Nanobody substitutions at the interface with a DUF6968 protein

The target is a DUF6968 domain-containing protein from unclassified Hyphomicrobiales. Its binding site spans a helical surface, the neighbouring strands and adjoining loops, and the binder is a 118-residue nanobody (VHH). All complexes described here are computer models, and the outcomes drawn from them are predicted rather than measured.

Target sequence: MLKRRLNLKIQNSLLFVDIRVFPPRESDGCWMCRYEIEWPEGRQTMEAGGSDSVQSLIGALQMIGADLYTSSYHRNGELQSLGDGWTGYGFPVPYNLRDALIGEDARFF

Starting nanobody: QVQLQESGGGLVQAGGSLRLSCAASGSSLKIYAEGWYRQAPGKEREFVAAITLYGRTKYADSVKGRFTISRDNAKNTVYLQMNSLKPEDTAVYYCAVNSVYNIWRPYWGQGTQVTVSS

Here is the predicted structure of the unmutated complex.
């Protein structure tokens, strides 16, 4: 299981957004990669598909990036970057959504 | 396969409004995200707006406050309401769809022309 925690600053409170990515699983020739995002309002669960385990994993990472960059927490400046000189959240997005990326995410993804 | 049918383009006076539609169809369709892009002559295709499965949205700075993306889940249709149109909005508008099965490679529509006269 892969994990990342992002910091969320709302007014005077520090909260966390915990992200989990589970090992890809095959069923009937399709690979699915499950991920979870622990938002303050509740857990979000999704799956990305692919023709092999790597493709499904990359898809899941890209869906996570899209979820973060389209969130109100990002829009409102509440979701914090990874830190240590990395501006952004350390996740890619689907190619057609790359204009949503900022900082190091945009430079390297 | 996913098939996209775009509609709602046309000629409109500056300050006017248009509503673009993009209907998606196909077997075993699971859409994660839908978006609108545009390309003016001699320019690169640029992002306009996107909406995800959970209703989250993103807009290009140039269209914020004037354009609204929305989705009818029952019809698998995404809409782009374009208000306060300007001549600079003149472009071919493309719908794109990211399936959960092929998230990294979108399906593209054929494009619909929007022309805003001054």

Residues are numbered sequentially along each chain, without an antibody numbering scheme. At the start, CDR1 meets the target helix around Met63 and Asp67, and CDR2 reaches from Gln44 and Met46 to Thr70 and Arg75. CDR3 covers the target's Cys30, Met32, Gly49, Gly59 and Pro94, while the framework lies against its Asn96 and Asp99. Each mutant is made from and compared with the working design, the best so far, which is initially the starting nanobody.

The first mutant changes tyrosine 54 to arginine in CDR2 and is predicted to bind far worse. The tyrosine rests against the target's Gln44 and Met46 and hydrogen bonds to the Thr45 backbone. With arginine, the nanobody cannot be placed reliably, so a flexible, charged chain may be a poor replacement for a flat ring on this strand.

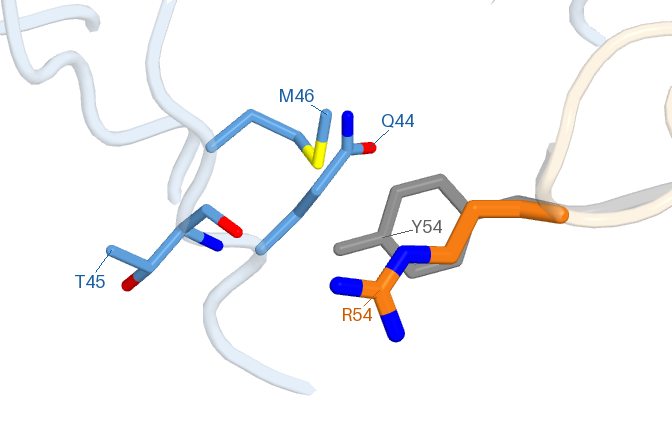
Tyrosine 54 to arginine, overlaid on the earlier pose, with the old side chain gray, the new one orange and target residues Gln44, Thr45 and Met46 blue. These views use one predicted model apiece and draw its polar contacts as dashes; a bond that most other predictions lack is treated as absent in the text.

Changing isoleucine 103 to glutamate in CDR3 is expected to reduce affinity sharply. The isoleucine nestles among the target's Gly59, Gln62, Met63 and Pro94, whereas the mutant has no dependable bound arrangement. Burying a carboxylate in this largely nonpolar patch is probably costly.

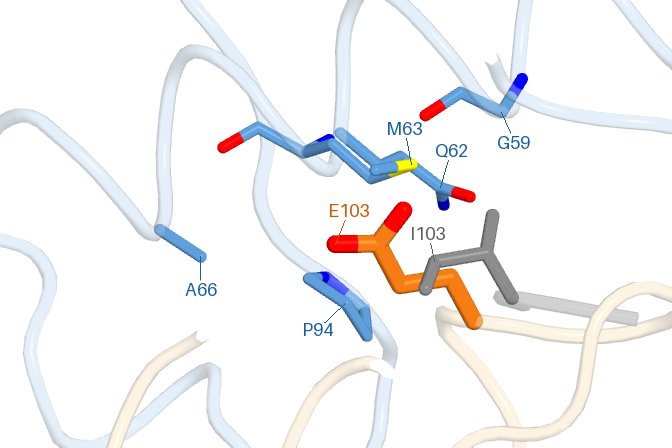
Isoleucine 103 to glutamate, overlaid on the earlier pose near target Gly59, Gln62, Met63 and Pro94.

A mutant combining tyrosine 54 to arginine with tyrosine 101 to arginine ranks lower. In CDR3, Tyr101 lies on the target's Cys30 and Met32, sulfur-containing residues that generally suit aromatic rings. The mutant's placement is uncertain, and the effect of position 101 alone is unclear.

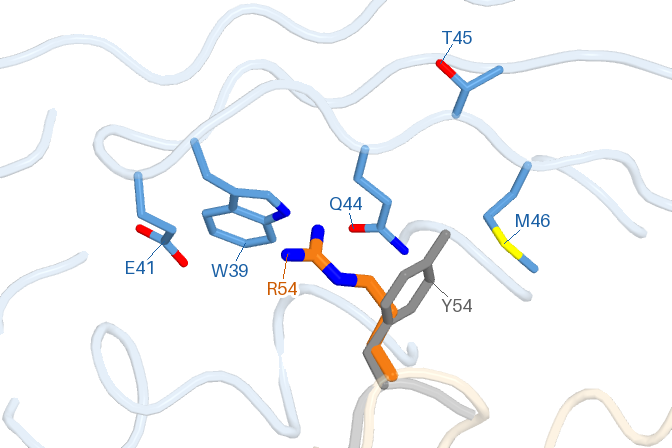
Tyrosine 54 to arginine beside target Trp39, Glu41, Gln44, Thr45 and Met46.

Serine 28 to threonine, together with tyrosine 54 to arginine, is expected to give a much weaker binder. Ser28 in CDR1 has no consistent target contact, and no convincing complex emerges. The arginine is the likelier cause, since it has a similar effect alone.

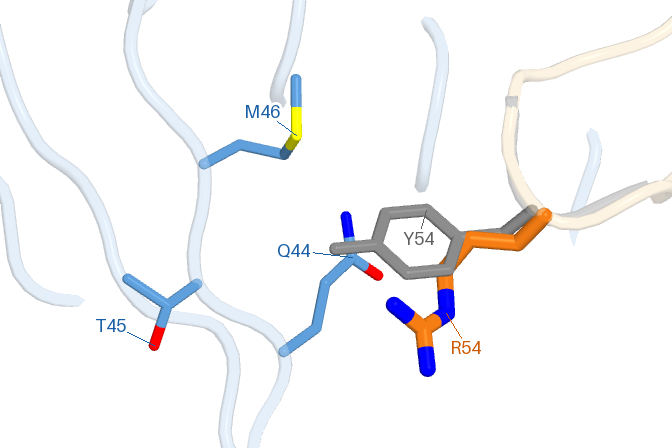
Tyrosine 54 to arginine, superimposed on the earlier pose by target Gln44, Thr45 and Met46.

With valine 100 to threonine in CDR3, the nanobody is predicted to bind far worse. Val100 forms a backbone-to-backbone hydrogen bond with the target's Gly49. Threonine could in principle keep this bond, so the contact does not explain why the mutant lacks a settled position. Its hydroxyl may be unwelcome where valine has a methyl group.

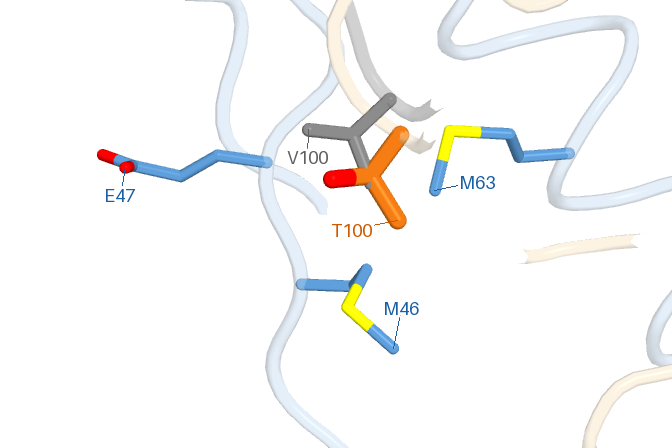
Valine 100 to threonine near target Met46, Glu47 and Met63.

The substitution of arginine 56 to lysine in CDR2 ranks far lower. Arg56 lies against the target's Trp39 and Thr70 and hydrogen bonds to Gln44. Lysine keeps the charge but yields no reliable complex, suggesting that the flat shape and hydrogen bonding of the guanidinium group matter.

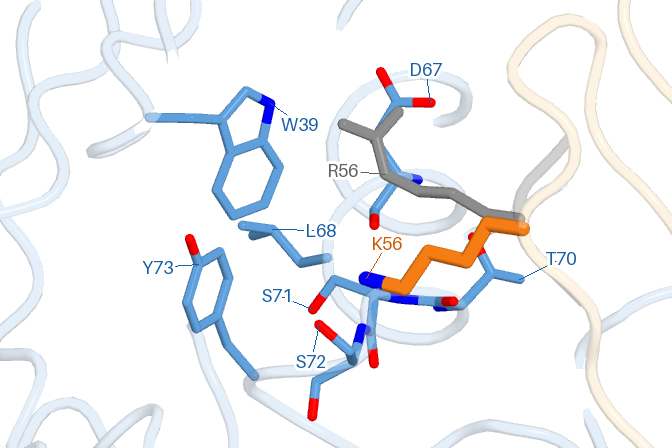
Arginine 56 to lysine, overlaid on the earlier pose near target Trp39, Asp67, Thr70 and Ser71.

Pairing threonine 52 to serine with proline 106 to leucine is expected to reduce affinity greatly. Thr52 in CDR2 touches the target's Thr70, and Pro106 in CDR3 touches Asn96. The mutant's contacts cannot be assigned, and either the lost methyl group or the loss of proline's rigidity could be responsible.

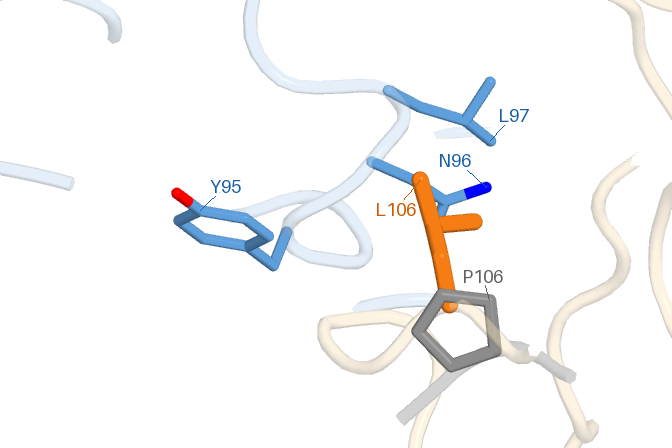
Proline 106 to leucine, overlaid on the earlier pose by target Tyr95, Asn96 and Leu97.

A mutant carrying asparagine 98 to glycine and tyrosine 101 to arginine is predicted to bind much worse. These CDR3 substitutions remove the amide that hydrogen bonds to the target's Asn96 and the ring that covers Cys30 and Met32. Glycine may also loosen the loop, but the bound position is unresolved and neither substitution is isolated.

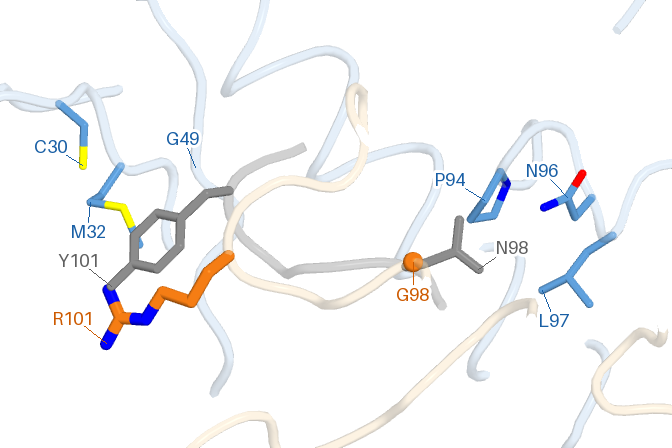
Asparagine 98 to glycine and tyrosine 101 to arginine, with target Cys30, Met32, Pro94 and Asn96.

Changing alanine 33 to glutamate in CDR1 ranks far lower. Ala33 makes no lasting target contact, so no lost interaction explains why the mutant cannot be placed. There may be too little room for a larger, charged side chain.

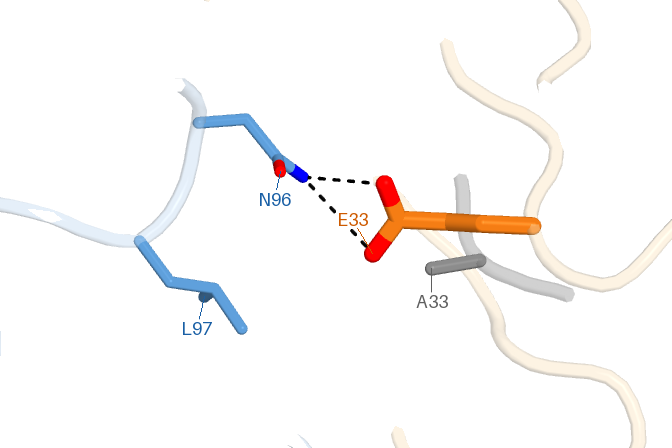
Alanine 33 to glutamate near target Asn96 and Leu97.

Isoleucine 103 to methionine is expected to enhance affinity. Methionine meets the same target residues as isoleucine, namely Gly59, Gln62, Met63 and Pro94. Nearby, the binder's Asn98 gains contact with Pro94 and its Val100 with Met63, so the unbranched, nonpolar chain may let CDR3 settle more closely. This mutant becomes the working design.

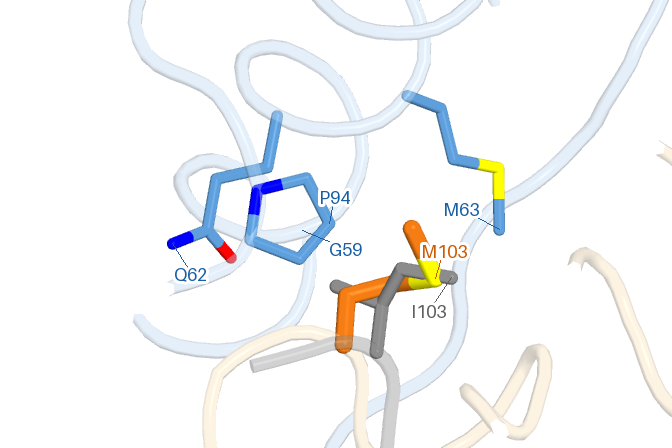
Isoleucine 103 to methionine among target Gly59, Gln62, Met63 and Pro94.

On this background, tyrosine 54 to arginine plus tyrosine 101 to arginine is predicted to bind far worse. Beforehand, Tyr54 engages the target strand from Gln44 to Met46, and Tyr101 rests on Met32. No trustworthy complex remains, so Met103 apparently cannot offset replacing both rings with charged chains.

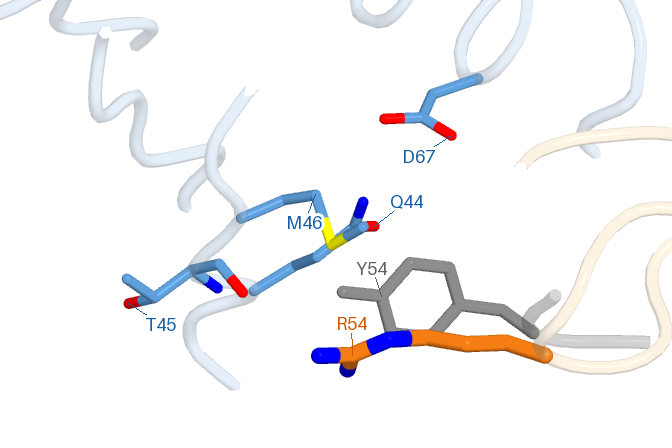
Tyrosine 54 to arginine, overlaid on the earlier pose with target Gln44, Thr45, Met46 and Asp67.

Threonine 57 to tyrosine, combined with tyrosine 101 to phenylalanine, is expected to make a much stronger binder. In the working design, Thr57 of CDR2 only grazes the target's Thr70 and Arg75. Tyr57 forms a backbone-to-backbone hydrogen bond with Thr70, lies against Arg75, and hydrogen bonds to that arginine through both backbone and side chain. Phe101 covers the target's Cys30 as well as Met32.

An aromatic ring beside arginine and a less polar ring on the sulfur-containing patch are both plausible gains, although their shares cannot be separated here. The binder's Tyr54 meanwhile loses its contacts with Thr45 and Met46, which therefore seem dispensable in this setting. Both substitutions join Met103 in the working design.

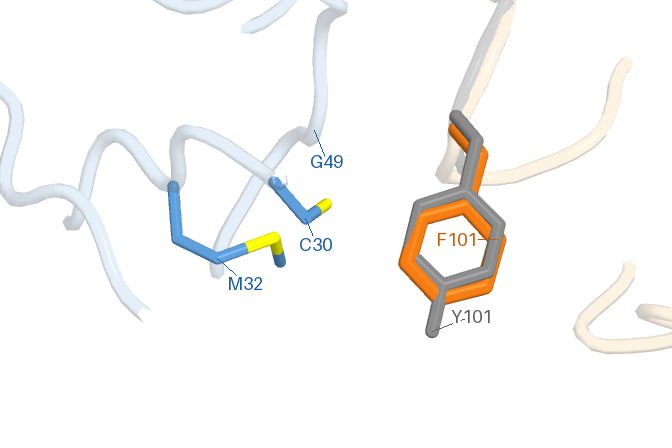
Tyrosine 101 to phenylalanine beside target Cys30, Met32 and Gly49.

The mutant with tyrosine 32 to leucine in CDR1 ranks far lower. Tyr32 lies along the target helix at Met63, Ala66 and Asp67, hydrogen bonding to the Met63 and Asp67 backbones and to the Asp67 side chain. Leucine has neither ring nor hydroxyl and gives no clear binding mode, suggesting that hydrophobicity alone is insufficient.

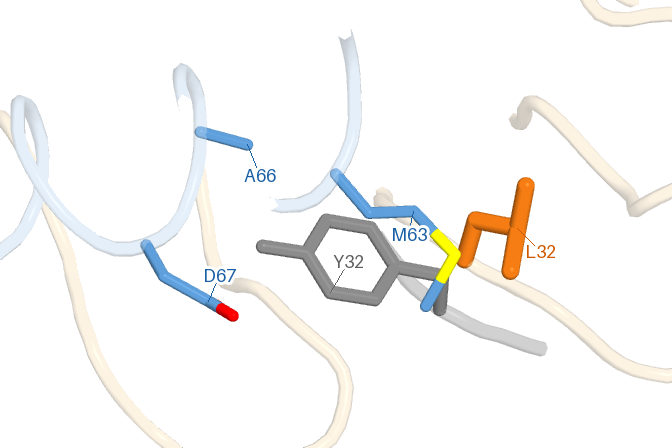
Tyrosine 32 to leucine against target Met63, Ala66 and Asp67.

Changing tyrosine 57 to asparagine is expected to reduce affinity. Asparagine keeps the backbone bond with the target's Thr70 but loses the interactions with Arg75, perhaps because it is too short. In the framework, Phe47 also loses its backbone hydrogen bond to the target's Asp99, and Trp108 its contact with Asn96.

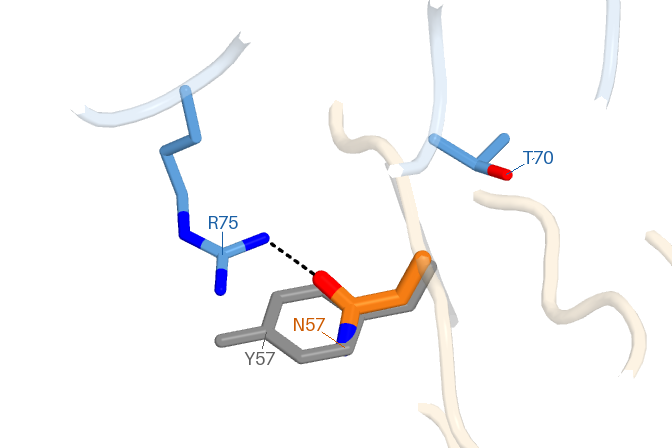
Tyrosine 57 to asparagine beside target Thr70 and Arg75.

With alanine 50 to serine in CDR2, the nanobody is predicted to bind far worse. Either residue only brushes the target's Leu97, and the binder's Asn98 loses contact with Pro94. These differences hardly explain so large an effect, though a hydroxyl enclosed without a partner could contribute.

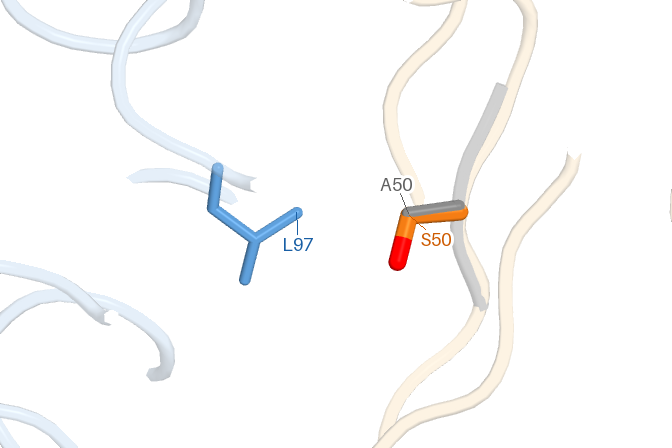
Alanine 50 to serine near target Leu97.

Tyrosine 57 to methionine is expected to give a far weaker binder. Methionine retains the backbone hydrogen bond to the target's Arg75 but loses the side-chain interactions there and the bond with Thr70. The binder's Tyr54 regains its bond to Thr45, while its Phe47 loses the one to Asp99. Together with the asparagine mutant, this suggests that tyrosine's ring and hydroxyl contribute more than length or polarity alone.

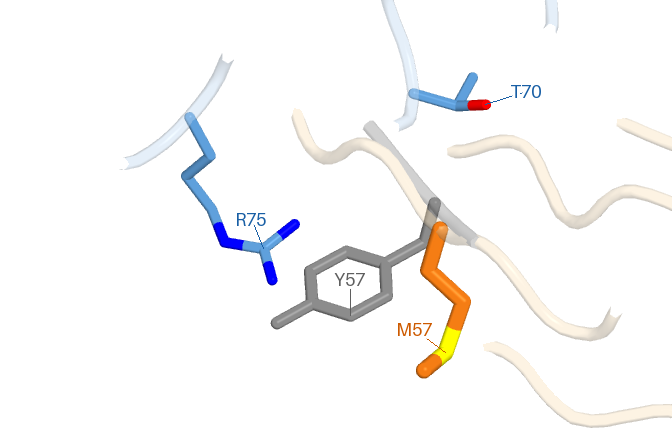
Tyrosine 57 to methionine beside target Thr70 and Arg75.

Combining arginine 56 to lysine with asparagine 98 to arginine ranks far lower. In the working design, Arg56 forms a salt bridge with the target's Asp67, hydrogen bonds to Gln44 and touches Trp39, Thr70 and Ser71. Asn98 sits against the target's Pro94 and bonds to Asn96. The mutant has no well-defined placement, which lysine alone could account for, given its earlier result.

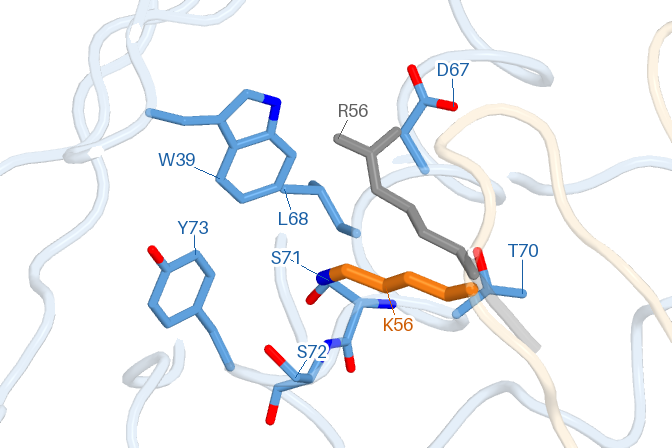
Arginine 56 to lysine, superimposed on the earlier pose by target Trp39, Asp67, Thr70 and Ser71.

Threonine 52 to lysine with arginine 56 to lysine is predicted to bind much worse. Thr52 now both touches and hydrogen bonds to the target's Thr70, next to the Arg56 network. The mutant complex is too uncertain to read, but neighbouring lysines might crowd or repel each other.

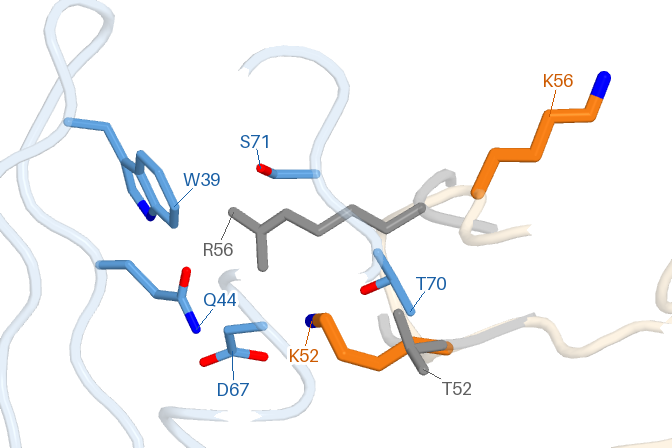
Threonine 52 to lysine and arginine 56 to lysine, overlaid on the earlier pose with target Trp39, Gln44, Asp67 and Thr70.

Threonine 52 to asparagine is expected to reduce affinity substantially. Asparagine hydrogen bonds to the target's Asp67 but gives up both the bond and the close fit with Thr70, and the binder's Phe47 loses its bond to Asp99. The new hydrogen bond apparently does not repay those losses.

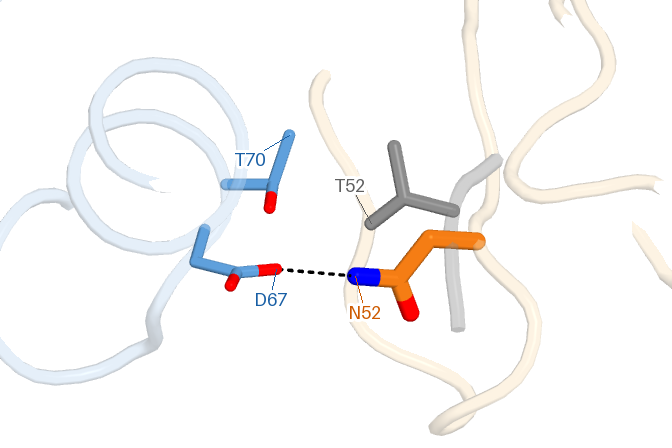
Threonine 52 to asparagine near target Asp67 and Thr70.

The best design overall carries threonine 57 to tyrosine, tyrosine 101 to phenylalanine and isoleucine 103 to methionine. It is predicted to bind far better than the starting nanobody, and its interface is modelled with confidence.

Final nanobody: QVQLQESGGGLVQAGGSLRLSCAASGSSLKIYAEGWYRQAPGKEREFVAAITLYGRYKYADSVKGRFTISRDNAKNTVYLQMNSLKPEDTAVYYCAVNSVFNMWRPYWGQGTQVTVSS

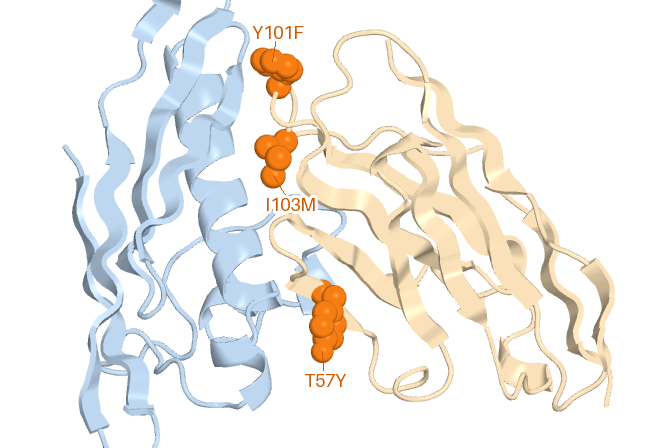
The whole final complex, with the target pale blue, the binder pale orange and side chains that differ from the start as orange spheres.

Against this target, the predictions favor a binder with Tyr32 on the helix at Met63 and Asp67, a compact Thr52 against Thr70, Arg56 between Trp39, Gln44 and Asp67, and Tyr57 beside Arg75. In CDR3 they favor nonpolar side chains, with Val100 by the target's Gly49 and Met63, an aromatic ring at 101 over Cys30 and Met32, and a flexible Met103 among Gly59, Met63 and Pro94. The binder's Tyr37, Asn98, Pro106 and Trp108 surround the target's Asn96, although none is tested alone.

The predictions disfavor glutamate at binder positions 33 and 103, arginine in place of Tyr54, and added hydroxyls at 50 and 100. They also argue against assuming that a similar side chain will serve, as with lysine for Arg56, or that a small residue with little target contact is free to change.